# An antibody Fv against a TIGR04076 family protein, mutation by mutation

Our target was a TIGR04076 family protein: MKNDECTIYIMKGEKCINKFKKDMSGWSLTIATGRVFPCTCEQMVSHLLPALAFGSRKDITVKVVPDEENSVST

We began with this antibody Fv: VH: EVQLVQSGAEVKKPGSSVKVSCKASGGSLSNYAISWVRQAPGQGLEWMGAVIPLLGLTNYAQKFQGRVTITADESTSTAYMELSSLRSEDTAVYYCAREDLYIPGPTYWGQGTLVTVSS VL: NFMLTQPHSVSESPGKTVTISCTRSSGSIRSNAIQWYQQRPGSAPTTVIYEDDKRPSGVPDRFSGSIDSSSNSASLTISGLKTEDEADYYCQSYDTSADATIFGGGTKLTVL

Here is the predicted structure of the unmutated complex.
Amino acid sequence: MKNDECTIYIMKGEKCINKFKKDMSGWSLTIATGRVFPCTCEQMVSHLLPALAFGSRKDITVKVVPDEENSVST
Amino acid sequence: EVQLVQSGAEVKKPGSSVKVSCKASGGSLSNYAISWVRQAPGQGLEWMGAVIPLLGLTNYAQKFQGRVTITADESTSTAYMELSSLRSEDTAVYYCAREDLYIPGPTYWGQGTLVTVSS
Amino acid sequence: NFMLTQPHSVSESPGKTVTISCTRSSGSIRSNAIQWYQQRPGSAPTTVIYEDDKRPSGVPDRFSGSIDSSSNSASLTISGLKTEDEADYYCQSYDTSADATIFGGGTKLTVL
């Protein structure tokens, strides 16, 4: 079983507005309509860093979930 | 309300390229993904690819990989689709369409651009 | 990629109800949201249903969408048919494993 797969949820309050998923083929971004874009780790990080810049986005949180549902304890 | 206005019809020779534009009227492209869909005469809808202008992310349909380039210019709020090595079977109406990045909702379409490839 | 299969044509009388099916060939119809587009001759498509069953502003409530897991299909239902409903209708979904957009083949609706 593979353990390097995960999903990153970009949350505005309780609502997931974007989703990044990592699997064997790489990263992908799912936008609000459900359309999917392949992306590199570099592109994913470049998008996330400005959104999470210190003190600038109080209503945005990030949840990281490994592929094993609800097995993340940290 | 942001509307998509596309460039005019084009007549091209086989082996050449076409670049169709799709301009956001009444706003910017920063909140959207722009997709490109074509329709040959009497045929159905065929997805070609999409771009997220804000992020520079692209996604191309396998069929068009290597022939299609989708770009965006933030300063002019315009997306572009360029198709190279044109063949007669590329004769079609080419549509751009927008989808919100953050708010689930309907797809909104441009008016279409007829590209005719003939010798 | 999976395919979305629609009947080539359907017809019905004004005032009646028609249902257009959209069957997914592999994987679950529920895995990805279903959109429906209306395209009148010579015009760009317009969205009549998104996220399986939601209507954009301005779309009459006689247009409805549904999902049937047992037949692995989506349906567009148009009640109270009007002659202006005569158009081509396309279902559409996303194939997240192939990072692709999948359209159904389209259905020509004739209102007799």
């Amino acid at each position: 079983m593979k353990n390097d797969e995960c999903t990153i949820y970009i949350m505005k309050g309780e609502k997931c507005i974007n989703k990044f998923k990592k699997d064997m083929s790489g990263w992908s971004l799912t936008i609000a309509t459900g359309r999917v874009f392949p992306c590199t780790c570099e592109q994913m990080v470049s998008h996330l860093l400005p959104a999470l810049a210190f003190g600038s986005r109080k209503d945005i949180t990030v949840k990281v979930v490994p592929d094993e549902e609800n097995s993340v304890s940290t | 309300e942001v509307q998509l206005v596309q460039s005019g019809a084009e007549v091209k020779k086989p082996g050449s390229s076409v670049k169709v534009s799709c301009k956001a009227s009444g706003g910017s492209l920063s909140n959207y993904a722009i997709s490109w869909v074509r329709q040959a005469p009497g045929q159905g809808l065929e997805w070609m690819g999409a771009v997220i202008p804000l992020l520079g992310l692209t996604n191309y349909a396998q069929k068009f990989q290597g022939r299609v380039t989708i770009t965006a210019d933030e300063s002019t709020s315009t997306a572009y689709m360029e198709l190279s090595s044109l063949r007669s079977e590329d004769t079609a109406v080419y549509y751009c369409a927008r989808e919100d990045l953050y708010i689930p909702g309907p797809t909104y379409w441009g008016q279409g651009t007829l590209v005719t490839v003939s010798s | 990629n999976f395919m979305l299969t629609q009947p080539h044509s359907v017809s019905e009388s004004p005032g009646k109800t028609v249902t257009i099916s959209c069957t997914r060939s592999s994987g679950s119809i529920r895995s990805n949201a279903i959109q429906w587009y209306q395209q009148r001759p010579g015009s760009a498509p317009t969205t009549v249903i998104y996220e399986d069953d939601k209507r954009p502003s301005g779309v009459p409530d006689r247009f409805s969408g549904s999902i049937d897991s047992s037949s692995n299909s989506a349906s567009l239902t148009i009640s109270g048919l009007k002659t202006e409903d005569e158009a081509d209708y396309y279902c559409q979904s996303y194939d997240t494993s192939a990072d692709a957009t999948i359209f159904g083949g389209g259905t020509k609706l004739t209102v007799l």

The site centered on a target strand carrying Arg35, Val36, Phe37 and Pro38, with a nearby helix contributing Gln43 and His47. Antibody residues carry H: or L: for the heavy or light chain, target residues have no prefix, and numbering is sequential along each chain. Every structure and binding effect here was computed, not measured.

## H:L101N

We start in CDR-H3, where H:Leu101 rested on Ile31 and its backbone hydrogen-bonded to Asn18 and Ala32. H:L101N made for a far worse predicted binder. No reliable pose emerged, but a polar amide probably suited Ile31 poorly.

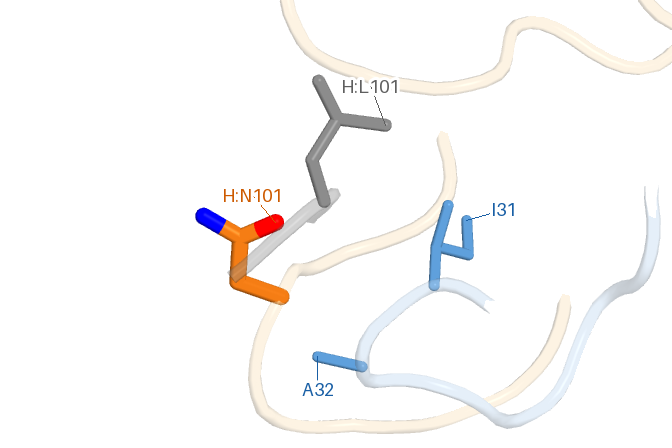
H:L101N overlaid on the parent's pose, with the old side chain gray, the new one orange, and target Ile31 and Ala32 blue. Dashes in these pictures mark polar contacts in a single prediction; the text follows the consensus of the predictions, so the two can differ.

## H:L101K

Next, lysine replaced that same leucine beside Ile31. Modelling suggested poorer binding, again without a trustworthy pose. The loss was smaller than with asparagine, perhaps because lysine's hydrocarbon stem partly imitated leucine.

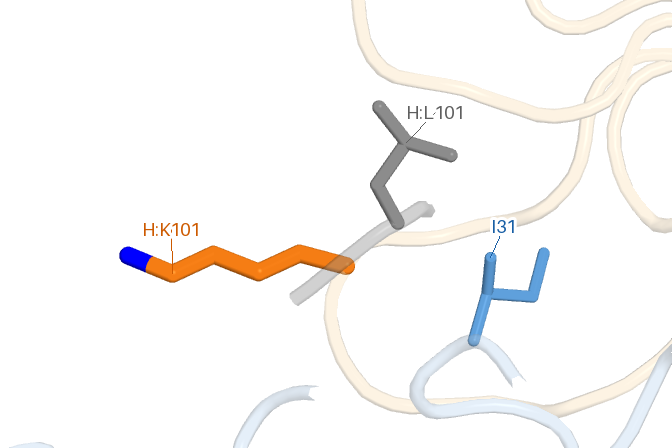
H:L101K overlaid on the parent's pose, beside Ile31.

## H:N59F

In CDR-H2, H:Asn59 hydrogen-bonded to the Val36 backbone and lay against Phe37 and Pro38. The H:N59F variant showed sharply reduced predicted binding. Its placement was uncertain, but phenylalanine cannot make that hydrogen bond and may have been too bulky.

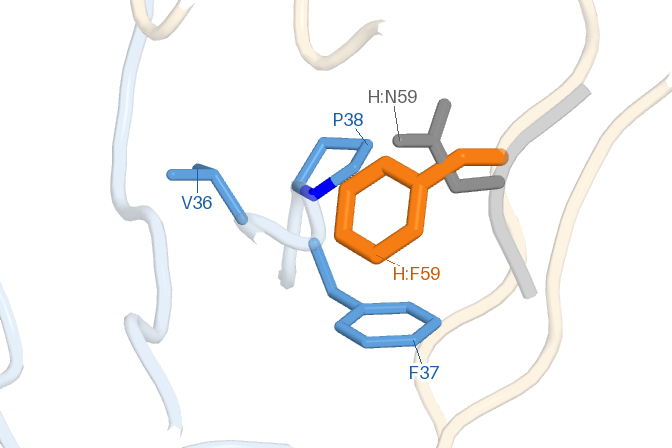
H:N59F overlaid on the parent's pose, with Val36, Phe37 and Pro38.

## H:L55I

H:Leu55 leaned on His47 of the target helix. Under H:L55I, predicted affinity held steady. Isoleucine touched Ser46 instead, apparently an even trade, and the parent sequence kept its leucine.

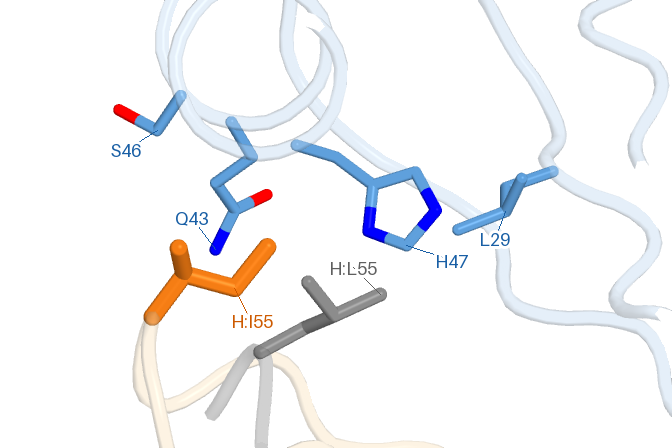
H:L55I with Leu29, Gln43, Ser46 and His47.

## H:L57R

This variant put arginine where H:Leu57 nestled against Phe37, Cys39 and Gln43. Compared with the parent sequence, it was the weaker predicted binder. It had no dependable pose; a charge was plausibly unwelcome on this largely nonpolar patch.

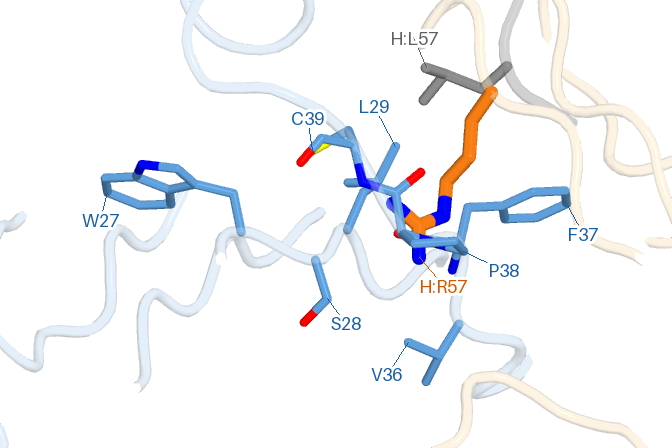
H:L57R overlaid on the parent's pose, near Leu29, Phe37 and Cys39.

## H:I52T

H:Ile52, also pressed against Phe37, became threonine. The computed binding outlook was strongly negative. The new contacts could not be established, but a smaller, more polar side chain would likely cover the aromatic ring less well.

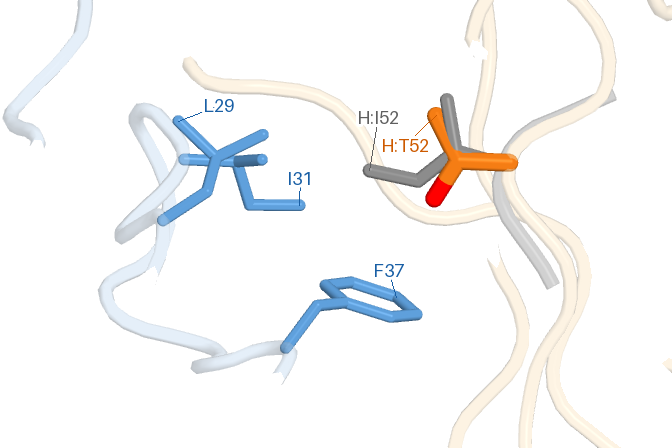
H:I52T overlaid on the parent's pose, with Leu29, Ile31 and Phe37.

## H:L55N and H:E99D

Here two mutations came together. H:Leu55 had touched His47, while H:Glu99 had hydrogen-bonded to Thr33 and formed a salt bridge with Arg35. The pair made for an essentially unchanged predicted binder and was not kept. H:Asn55 only grazed the helix. H:Asp99 lost the hydrogen bond but retained Thr33 contact and the salt bridge, so preserving the charge may have sufficed.

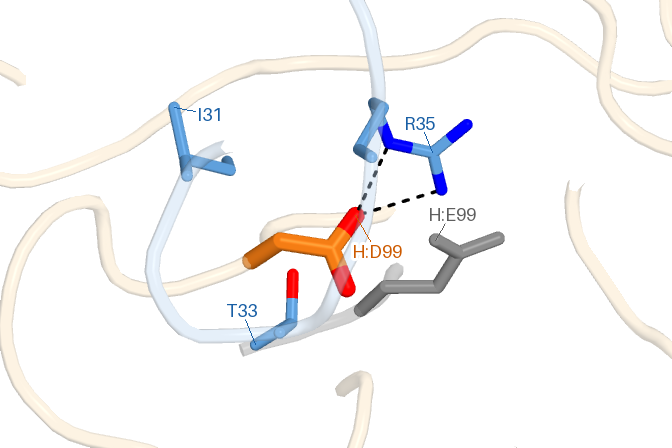
H:E99D with Ile31, Thr33 and Arg35.

## H:A33V and H:I103N

H:Ala33 in CDR-H1 sat against Phe37, whereas H:Ile103 merely brushed Ala32. Modelling the two mutations suggested poorer binding, with no reliable pose. Valine may have crowded Phe37, but we cannot separate its effect from the asparagine's.

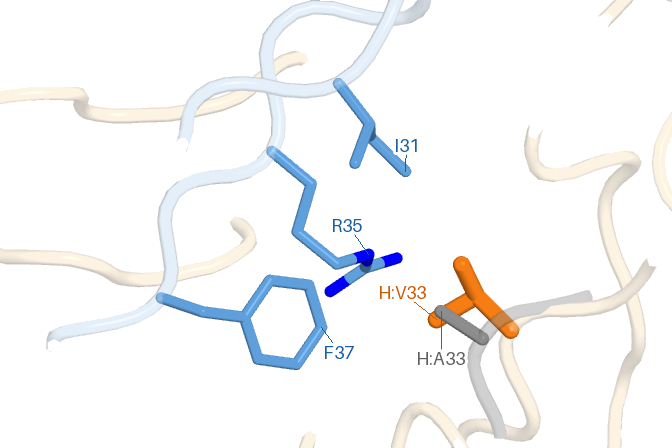
H:A33V with Ile31, Arg35 and Phe37.

## L:T96A

Over in CDR-L3, L:Thr96 contacted Val36. The L:T96A variant showed about the same predicted binding and was set aside. Alanine hardly reached Val36, and H:Glu99 lost its packing against Arg35, suggesting that neither contact was decisive.

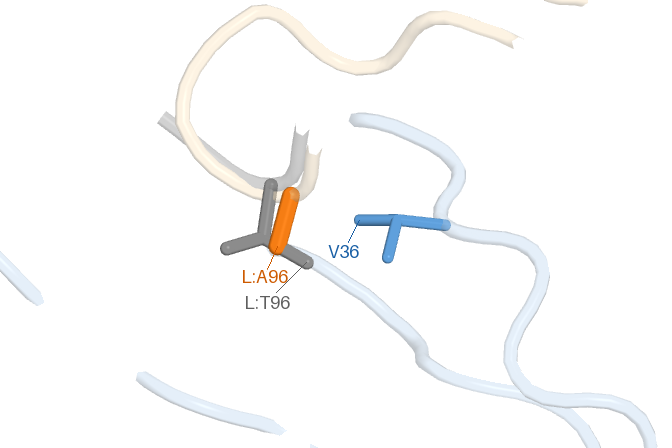
L:T96A beside Val36.

## L:D99R

In the same loop, L:Asp99 lay against Pro38. Under L:D99R, predicted affinity went up. Arginine formed a salt bridge with Asp23, hydrogen-bonded to Ser28 and the backbones of Gly26 and Trp27, and stretched across Val36 and Pro38. Its length and positive charge probably engaged polar partners that aspartate could not. This variant became the parent sequence.

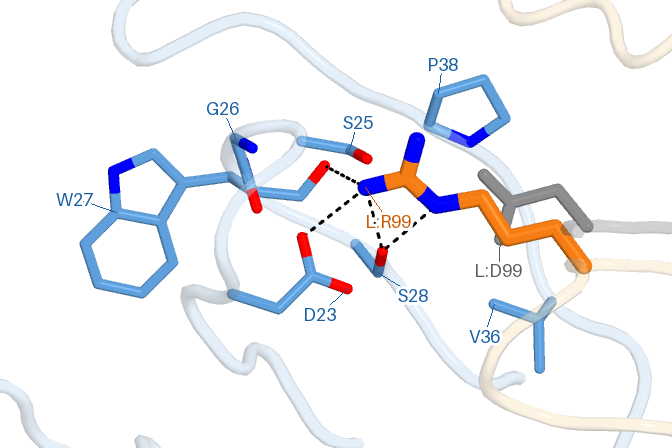
L:D99R with Asp23, Gly26, Trp27, Ser28, Val36 and Pro38.

## H:Y102V and L:R99L

Built from that parent, this variant replaced H:Tyr102, which touched Ile17 and His47, and L:Arg99, with its polar network. It was predicted to be the weaker binder. Valine kept only Ile17, and leucine kept only Val36 and Pro38, although H:Glu99 regained its packing against Arg35. Losing either the ring or the arginine's bonds could have been responsible.

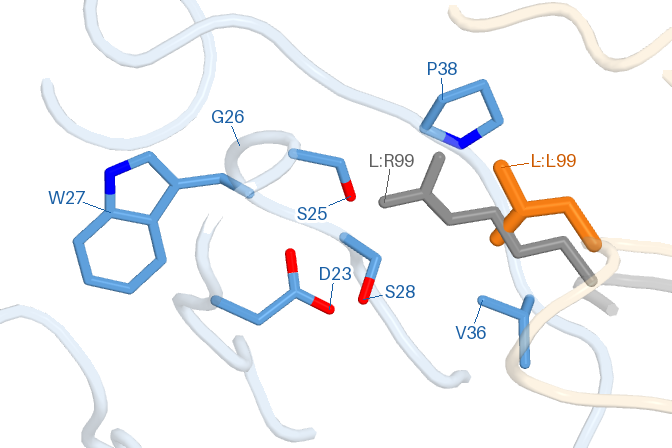
L:R99L with Asp23, Ser28, Val36 and Pro38.

## H:L57M and H:D100H

We return to H:Leu57, against Phe37, Cys39 and Gln43, now mutated alongside H:Asp100, which skimmed Ile31, Ala32 and Thr33. Together, the mutations made for a better predicted binder, and both entered the parent sequence.

Methionine kept leucine's partners and added Leu29, while histidine remained peripheral. Nearby, the H:Gly56 backbone gained a hydrogen bond to Gln43, and H:Glu99 settled against Arg35 again. A flexible, uncharged chain may have filled this patch better, but neither mutation was tested alone.

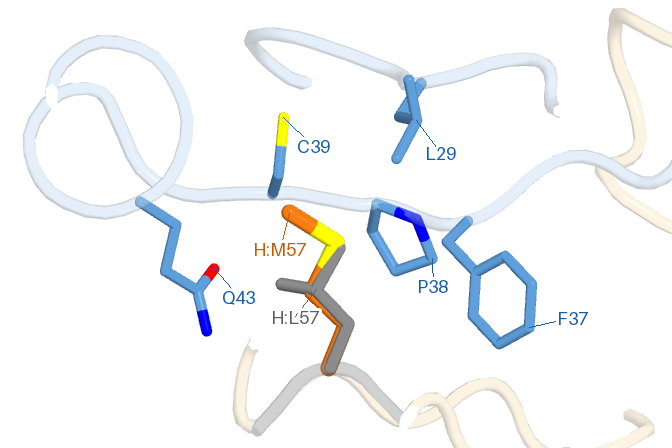
H:L57M with Leu29, Phe37, Cys39 and Gln43.

## H:Y102L

In this parent, H:Tyr102 met Asn18 and His47. Modelling H:Y102L suggested much poorer binding. Leucine gave up both partners and touched Ile17, as valine had. The broad tyrosine side chain probably spanned a surface that smaller aliphatic ones could not.

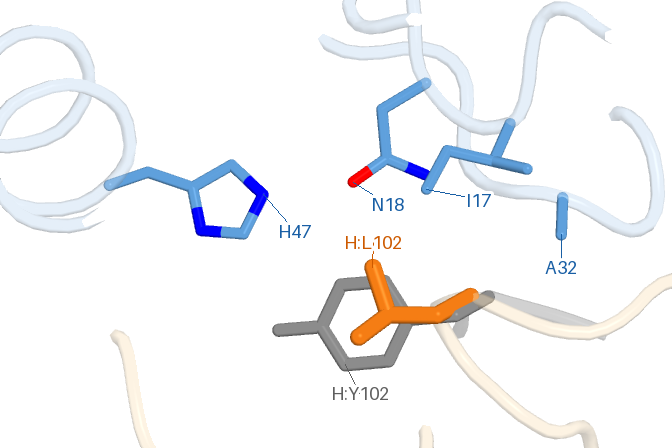
H:Y102L with Ile17, Asn18, Ala32 and His47.

## H:L55T

H:Leu55, still resting on His47, became threonine. The H:L55T variant showed improved predicted binding and became the parent sequence. Threonine touched both Ser46 and His47. Around it, H:Leu54 reached Pro50, H:Met57 reached His47 and H:Ala50 reached Arg35, although H:Ser35 lost a hydrogen bond to Arg35.

A compact, branched residue perhaps let the loop settle against the helix. Branched isoleucine and polar asparagine had brought no gain, though both were tried in an earlier parent, and asparagine with a second mutation.

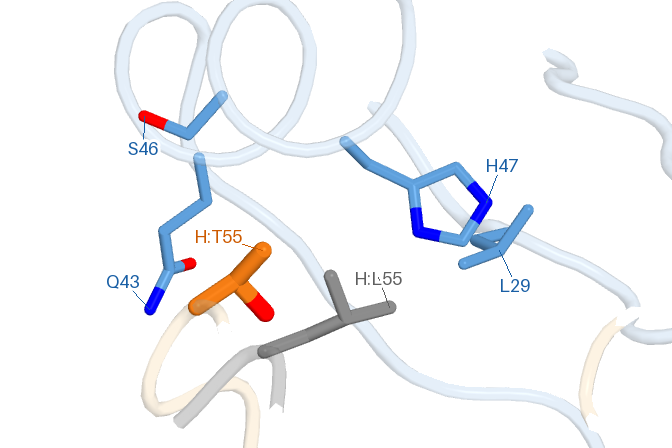
H:L55T with Leu29, Gln43, Ser46 and His47.

## H:V51T

H:Val51 made only glancing contact with Phe37. Under H:V51T, predicted affinity stayed about level, and valine was retained. Threonine was equally marginal, which may explain the tolerance, even though H:Asn59 lost its packing against Phe37.

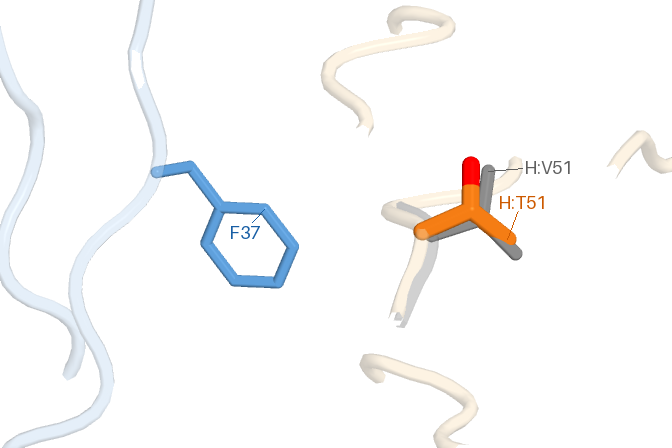
H:V51T near Phe37.

## The resulting design and what the target wants

The best design carried H:L55T, H:L57M, H:D100H and L:D99R. Its interface was modelled with confidence, and it was predicted to bind far better than the start.

Here is its sequence: VH: EVQLVQSGAEVKKPGSSVKVSCKASGGSLSNYAISWVRQAPGQGLEWMGAVIPLTGMTNYAQKFQGRVTITADESTSTAYMELSSLRSEDTAVYYCAREHLYIPGPTYWGQGTLVTVSS VL: NFMLTQPHSVSESPGKTVTISCTRSSGSIRSNAIQWYQQRPGSAPTTVIYEDDKRPSGVPDRFSGSIDSSSNSASLTISGLKTEDEADYYCQSYDTSARATIFGGGTKLTVL

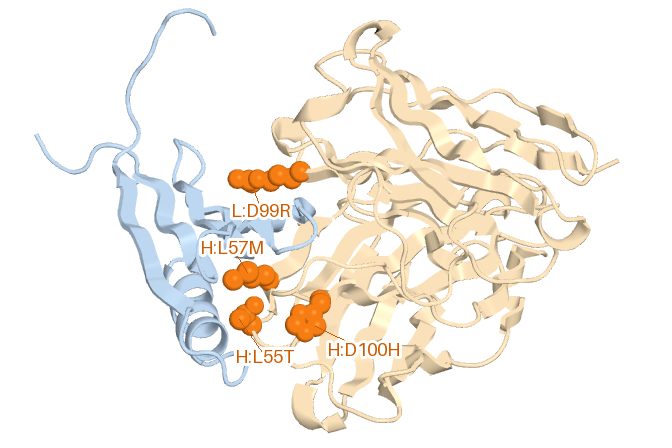
The whole final complex, with the target pale blue, the binder pale orange and side chains differing from the start as orange spheres.

So what should we take away? The predictions favored a nonpolar cradle for Phe37, built from H:Ala33, H:Ala50, H:Ile52 and H:Met57, with H:Asn59 bonding to the neighboring backbone and compact H:Thr55 against the helix.

In CDR-H3, they favored an acid at H:99 facing Arg35, leucine at H:101 against Ile31, and tyrosine at H:102, which ended up against Asn18, Ala51 and Phe54. At L:99 they preferred arginine, which in the final model bonded to Ser28 and covered Val36 and Pro38, without the earlier Asp23 salt bridge.

The mutations at H:51 and L:96 mattered little. The predictions argued against polar or charged replacements at H:52, H:57 and H:101, a bulky ring at H:59, and a smaller aliphatic residue at H:102.